Side-chain changes in a minibinder against a DNA methyltransferase

The target is methylated-DNA--protein-cysteine methyltransferase from Lactobacillales.

Target sequence: MKLTVPFGSIWLNADDEGLTRVSFFEIENHQTNRFTEQAADELTDYFAGKRTHFTIPLSIHSGTVFQQNVWAALYQIPYGETRSYLDIAQAVNSPKAVRAIGQANSKNPLPIIIPCHRVIGKNGKLTGYLGSSEQDGLSIKKFLLHIENVPVNDD

Starting binder sequence: QSNYTKSERLKIRFILNWLKNLVEEGIELKDKEFVKRVMEEAKKDPELQKSLQELEDAIKAAQ

The predicted pose of the binder on its target:
Amino acid sequence: MKLTVPFGSIWLNADDEGLTRVSFFEIENHQTNRFTEQAADELTDYFAGKRTHFTIPLSIHSGTVFQQNVWAALYQIPYGETRSYLDIAQAVNSPKAVRAIGQANSKNPLPIIIPCHRVIGKNGKLTGYLGSSEQDGLSIKKFLLHIENVPVNDD
Amino acid sequence: QSNYTKSERLKIRFILNWLKNLVEEGIELKDKEFVKRVMEEAKKDPELQKSLQELEDAIKAAQ
């Protein structure tokens, strides 16, 4: 399912158990079902500032055990709050794994819904978003944080 | 002169483009109060006038 969003388009995919992927690039062989429709509705309300919590069931079948633990920790970050990479490393009992947290964030199968954009660098600096280019990645991350009323360092 | 920071301007520009693209795709803008508020916010910043005009033109062309 393709969804028109404030920064362009995203593609949603799901299985019979829940949402499997949110992509900033077109997904081949994607399915449109009840879960993609629910995700589209919830994301639309989120972008309009009407929703702070997602209820769409998630169906995650990818990533290492470590990466899945990281994504679970990200999912716990409340709307309008941020965490450092060290905070997440500590949450998954791997305080020396800060670089691996960044790698796990870049491989997040469900960006926005699993809020990797809520992880920021020391002193509020934005260091990247899903391995994206300077213009697209940081602009999207700034937008998401601003929707949530998080102060953004414009440096 | 502009009353918005770079981040505030970026947010409003993204929302204006979103609403324009929805109108150009033939999707009805159901939340009239939200649309009105976004357009009023955009009027406050000279750098948003191009994006605001593009949305107004798209709405006019859809009717």
């Amino acid at each position: 399912m393709k969804l028109t969003v404030p920064f362009g388009s995203i593609w949603l995919n799901a299985d019979d158990e829940g949402l499997t992927r949110v992509s900033f690039f077109e997904i081949e062989n994607h399915q449109t079902n009840r879960f993609t429709e629910q995700a589209a509705d919830e994301l639309t309300d989120y972008f309009a500032g009407k929703r702070t919590h997602f209820t769409i069931p998630l169906s995650i079948h990818s990533g290492t055990v470590f990466q899945q633990n990281v994504w679970a920790a990200l999912y716990q970050i409340p709307y309008g709050e941020t965490r450092s990479y060290l905070d997440i490393a500590q949450a998954v009992n791997s305080p020396k794994a800060v670089r691996a947290i960044g790698q796990a964030n870049s491989k997040n199968p469900l960006p926005i819904i699993i809020p990797c954009h809520r992880v920021i660098g020391k002193n509020g600096k934005l260091t990247g978003y899903l391995g994206s280019s300077e213009q697209d990645g940081l602009s999207i991350k700034k937008f998401l944080l601003h929707i949530e009323n998080v102060p953004v360092n414009d440096d | 002169q502009s009353n918005y920071t770079k981040s505030e301007r970026l947010k409003i520009r993204f929302i204006l483009n979103w609403l324009k693209n929805l109108v150009e795709e033939g999707i009805e803008l159901k939340d009239k109060e939200f649309v009105k508020r976004v357009m009023e916010e955009a009027k406050k910043d000279p750098e948003l006038q191009k994006s605001l005009q593009e949305l107004e033109d798209a709405i006019k062309a859809a009717q």

All structures and binding effects here are computed rather than measured, and they may be mistaken.

1. L10Y, in the binder's first helix, gives a large predicted loss against the starting design, which serves as the first reference. Binder Leu10 rests against target Ser139, whereas the tyrosine variant cannot be placed on the target with confidence. A rigid aromatic ring may fit poorly where leucine sits, though without a reliable structure this is only an inference. Leu10 stays.

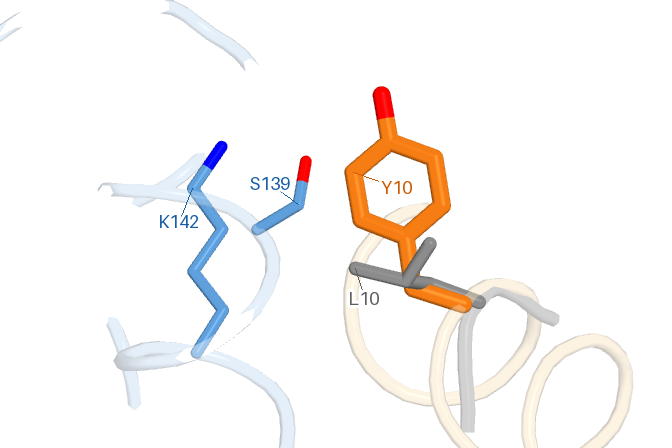
L10Y is shown with target Ser139 and Lys142, with the old side chain in gray, the new one in orange and target residues in blue. In every panel, a dashed line is a polar contact in that particular model; the text follows the consensus of the predictions, so the two can differ.

2. L48F, in the third helix, brings a predicted gain. Neither leucine nor phenylalanine at this binder position keeps a steady contact with the target, but elsewhere binder Ile15 now meets target Pro6. The larger hydrophobic side chain may alter how the binder's helices settle together and so affect the interface indirectly. The design with Phe48 becomes the reference.

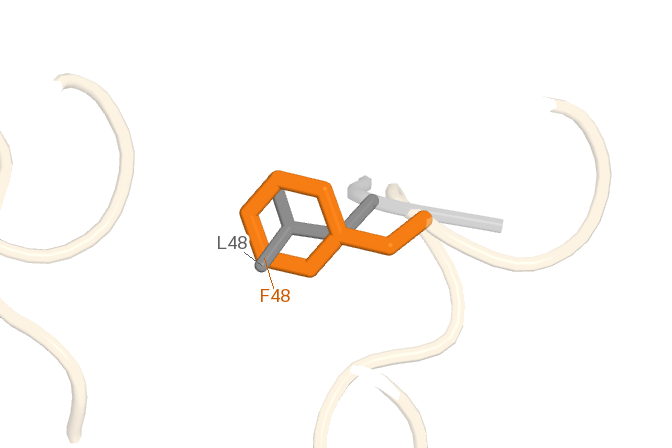
L48F is shown with no target residue near enough to be drawn.

3. I15L, in the first helix, yields a predicted gain. Binder Leu15 lies against target Pro6 and Phe143, just as isoleucine does, so the contacts alone do not explain the difference. The two side chains have the same size but branch at different carbons. Leucine generally suits a helix better, and its shape may also fit this nonpolar patch more comfortably. The change is carried forward.

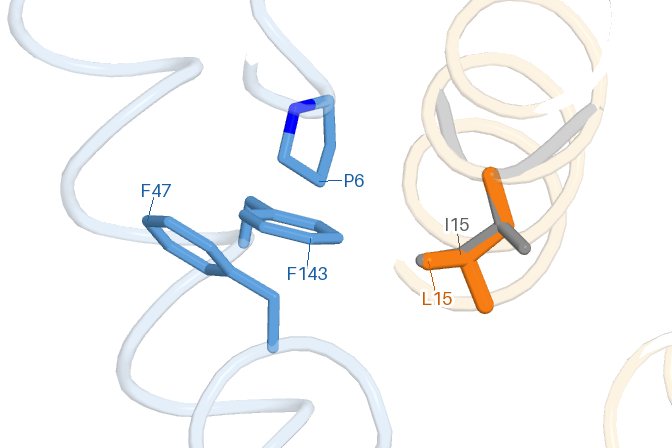
I15L is shown with target Pro6, Phe47 and Phe143.

4. E8Y, in the first helix, leaves predicted binding about the same. Tyrosine takes over the contact that binder Glu8 makes with target His146, and binder Ser7 gains a hydrogen bond to that histidine. An aromatic neighbor and an extra hydrogen bond can both help an interface, but here they bring no net advantage. The reference keeps Glu8.

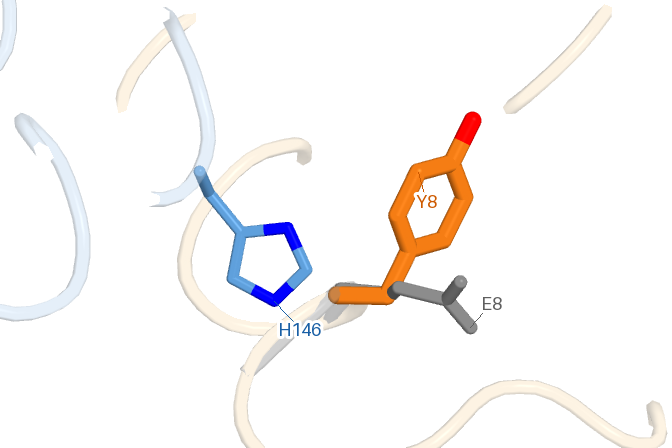
E8Y is shown beside target His146.

5. L10W produces a large predicted loss. The contact between binder Leu10 and target Ser139 gives way to a complex with no dependable arrangement. Tryptophan has an even larger ring system than tyrosine, which strengthens the inference that broad, rigid side chains are hard to accommodate here. The reference is unchanged.

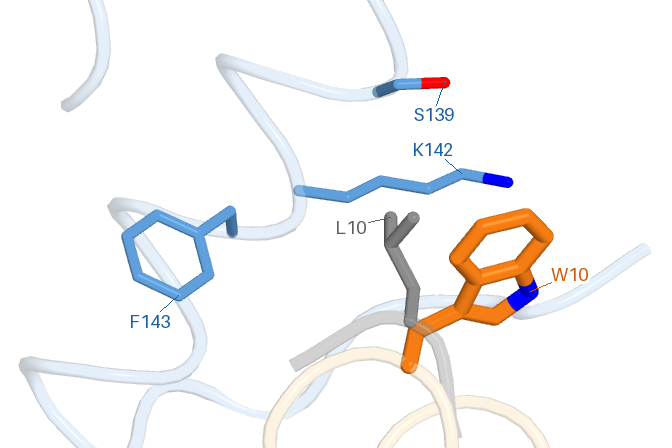
L10W is shown with target Ser139, Lys142 and Phe143.

6. With L10P, the result is a large predicted loss. Leucine's contact with target Ser139 again has no trustworthy counterpart, because the binder's placement is uncertain. The likely cause differs from that for the aromatic residues: proline lacks the backbone amide hydrogen needed within a helix, and may distort the helix that supplies most of the binding surface. Leu10 is retained.

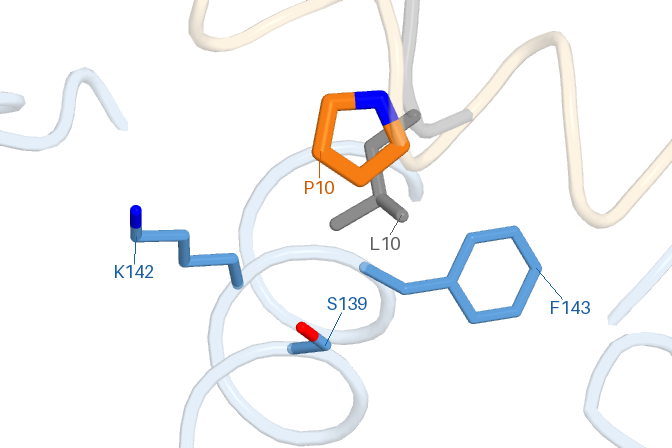
L10P is shown with target Ser139, Lys142 and Phe143.

7. K11A, in the first helix, gives a predicted gain. Binder Lys11 touches target Phe143 and His146, and alanine reaches both with only a methyl group. The rest of the lysine therefore appears unnecessary. Removing it may relieve crowding, or spare the cost of confining a flexible, charged chain beside these rings. Ala11 enters the reference.

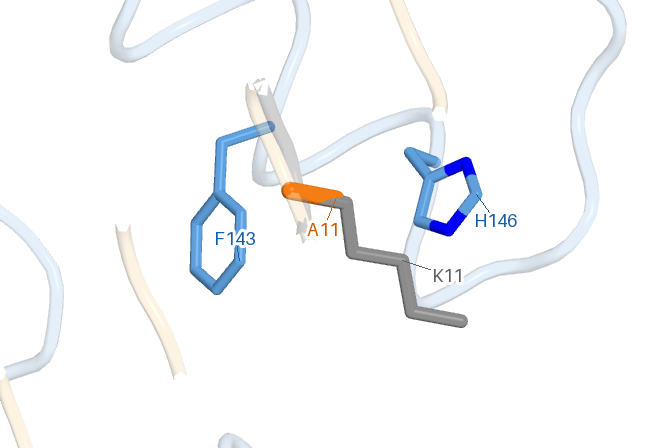
K11A is shown beside target Phe143 and His146.

8. A42G, in the second helix, makes no appreciable difference to predicted binding. Neither residue at binder position 42 has a lasting contact with the target, although binder Ser7 now touches target Val152. Glycine usually makes a helix more flexible, but neither that freedom nor the added contact shows up in the outcome. The reference keeps Ala42.

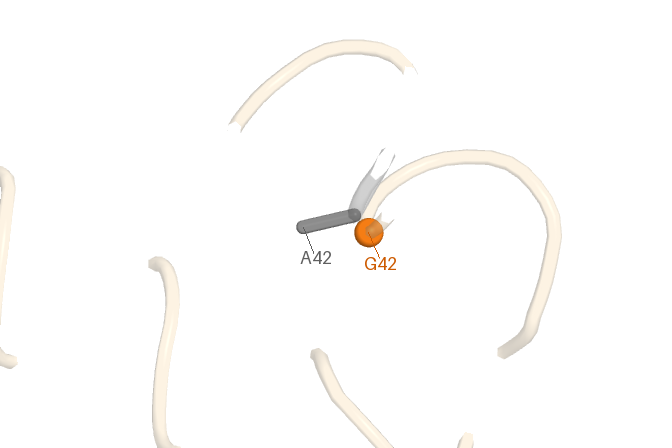
A42G is shown with no target residue close enough to appear.

9. A61E, near the end of the third helix, is neutral in the prediction. Neither alanine nor glutamate at this binder position engages the target consistently, so the new negative charge presumably has little there to attract or repel. The change is not kept.

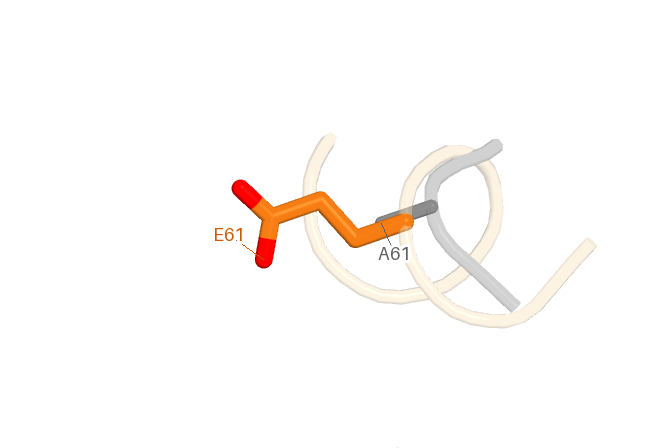
A61E is shown with no target residue within drawing range.

10. F14I, in the first helix, causes a large predicted loss. The ring of binder Phe14 spans target Pro6, Phe7, Ser139 and Phe143, bridging a loop and a helix. Isoleucine keeps Pro6 and Phe143 but no longer reaches Phe7 or Ser139. Hydrophobic character alone thus seems insufficient, and the site probably needs the reach and flat face of the ring. Phe14 stays.

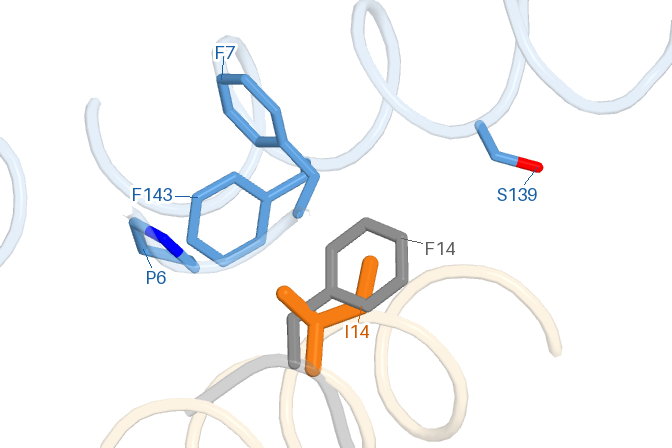
F14I is shown among target Pro6, Phe7, Ser139 and Phe143.

11. R37K, E41Q and A42G, made together in the second helix, deliver a predicted gain. Binder Arg37 only grazes target Ala48, and lysine has no steady contact there. Binder positions 41 and 42 have none before or after. The contacts do not account for the gain. A42G alone is neutral in trial 8, so the benefit appears to require at least one of the other changes, but no single one can be credited. All three pass into the reference.

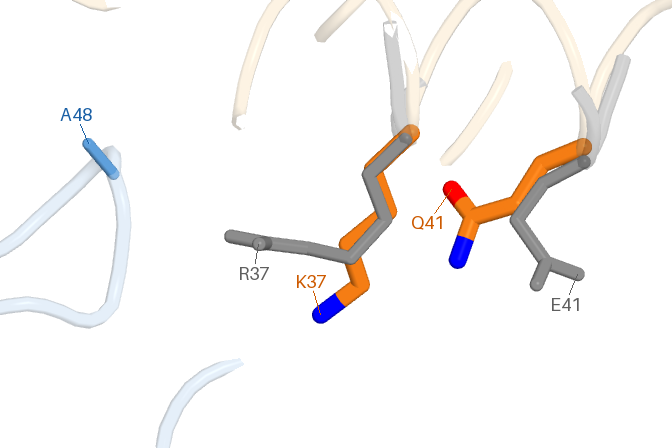
R37K and E41Q are shown with target Ala48.

12. L10F leads to a large predicted loss. Binder Phe10 lies against target Ser139 as leucine does, so no missing contact explains the result. Phenylalanine does, however, join tyrosine and tryptophan in faring badly here. Because it lacks their polar groups, the shared difficulty is more plausibly the shape and stiffness of the ring. The reference retains Leu10.

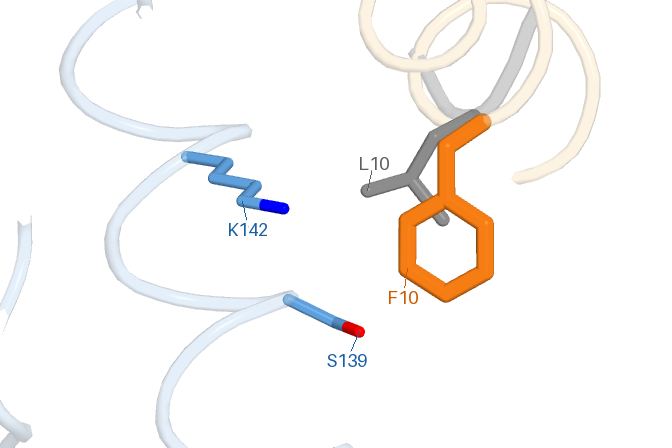
L10F is shown with target Ser139 and Lys142.

13. A11L results in a predicted loss. Binder Leu11 meets the same target residues as alanine, Phe143 and His146, so its extra bulk finds no new partner. Alanine is now preferred over both charged lysine and nonpolar leucine. This suggests that limited room matters at this position, and that removing charge is not the whole explanation for trial 7. Ala11 remains.

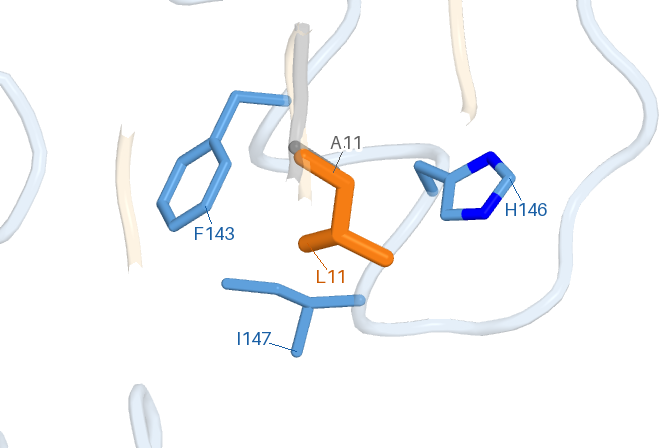
A11L is shown with target Phe143, His146 and Ile147.

14. After E8Q, predicted binding is essentially unchanged. Binder Glu8 rests against target His146, while glutamine, similar in size but uncharged, only brushes it. Neither the negative charge nor the closeness of this contact seems to contribute much. Glu8 stays in the reference.

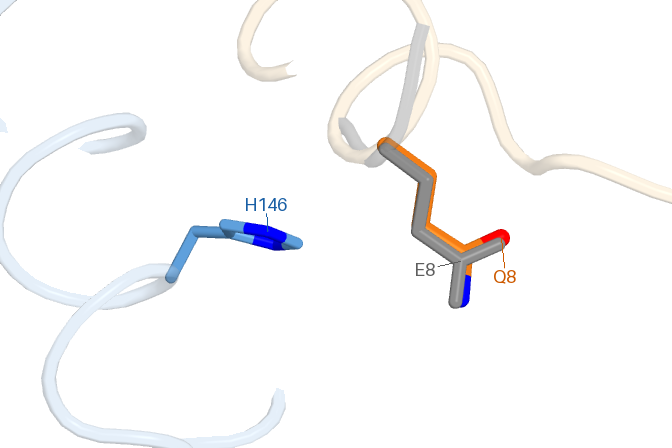
E8Q is shown beside target His146.

15. E25Y, toward the end of the first helix, brings a large predicted loss. Binder Glu25 lies against target Thr4 and forms a hydrogen bond with it, whereas the tyrosine variant has no reliable position on the target. A carboxylate is a good acceptor for a threonine hydroxyl, and a bulky phenol may be unable to reproduce that geometry. This trial cannot separate the loss of glutamate from the addition of the ring. Glu25 is kept.

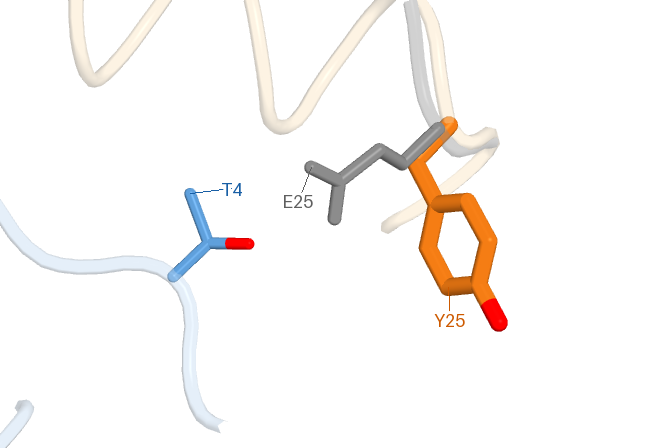
E25Y is shown with target Thr4, with the variant laid onto the earlier design's pose.

16. E8I gives neither a predicted gain nor a predicted loss. Isoleucine at binder position 8 touches target His146, as glutamate does. Acidic, neutral polar, aromatic and branched aliphatic side chains all perform alike here, which suggests a tolerant position at the edge of the interface. The reference stands.

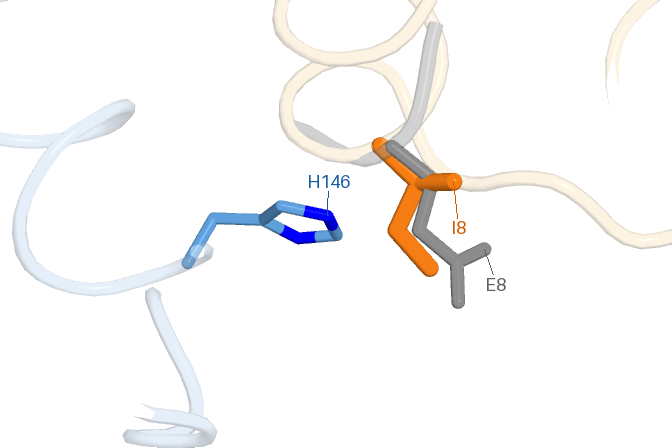
E8I is shown beside target His146.

17. L10R leaves predicted binding about level with the reference. Binder Arg10 preserves leucine's contact with target Ser139, extends to target Lys142 and forms a salt bridge with target Asp154. Its positive charge also sits close to that of Lys142, so attraction and repulsion may roughly cancel. Binder Ser7 gains a hydrogen bond to target His146, again without net benefit. Since arginine is large but flexible, its tolerance suggests that the aromatic residues suffer from their shape more than from size alone. Leu10 is retained.

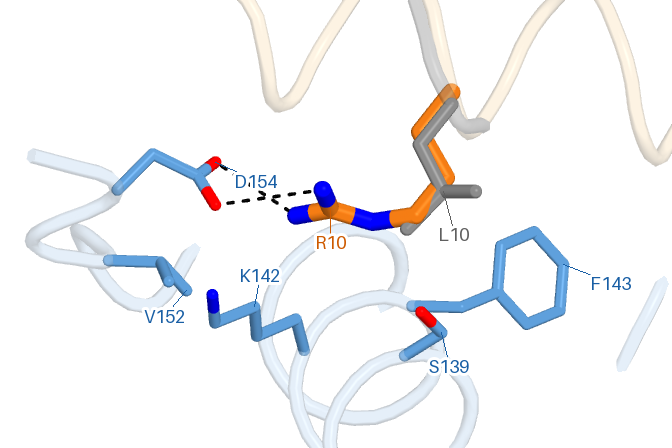
L10R is shown with target Ser139, Lys142, Phe143, Val152 and Asp154.

The best design is the reference established in trial 11. It carries K11A, I15L, R37K, E41Q, A42G and L48F, and shows a large predicted gain over the starting design, with a confidently modelled interface.

Final binder sequence: QSNYTKSERLAIRFLLNWLKNLVEEGIELKDKEFVKKVMEQGKKDPEFQKSLQELEDAIKAAQ

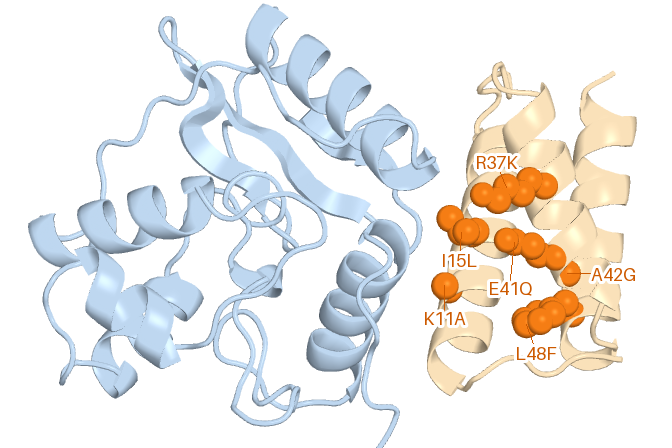
The final complex is shown with the target in pale blue, the binder in pale orange and the side chains that differ from the start as orange spheres.

The predictions favor a binder whose first helix lays a well-fitted nonpolar face across target Pro6, Phe7, Ser139 and Phe143. On the binder, they favor the ring of Phe14 at the center, leucine over isoleucine at position 15, and a small alanine at position 11, facing target Phe143 and His146. Binder position 10 accepts leucine or flexible arginine, while position 8 tolerates varied chemistry.

Farther along that helix, binder Trp18 forms a hydrogen bond to the backbone of target Thr4 and nestles against target Thr4, Val5, Pro6, Thr44 and Phe47. Binder Leu22 and Glu25 also meet Thr4, with the hydrogen-bonding glutamate strongly preferred over tyrosine. Beyond the helix, binder Asp31 forms a salt bridge with target Lys50, and binder Phe34 touches target Ala48. Binder positions 18, 22, 31 and 34 are not varied, so the case for keeping them rests on modelled contacts alone. Away from the interface, the predictions favor binder Phe48 and the combination of Lys37, Gln41 and Gly42.

The binder residues they argue against are an aromatic or proline at position 10, a longer side chain such as lysine or leucine at 11, isoleucine in place of the ring at 14, and tyrosine at 25.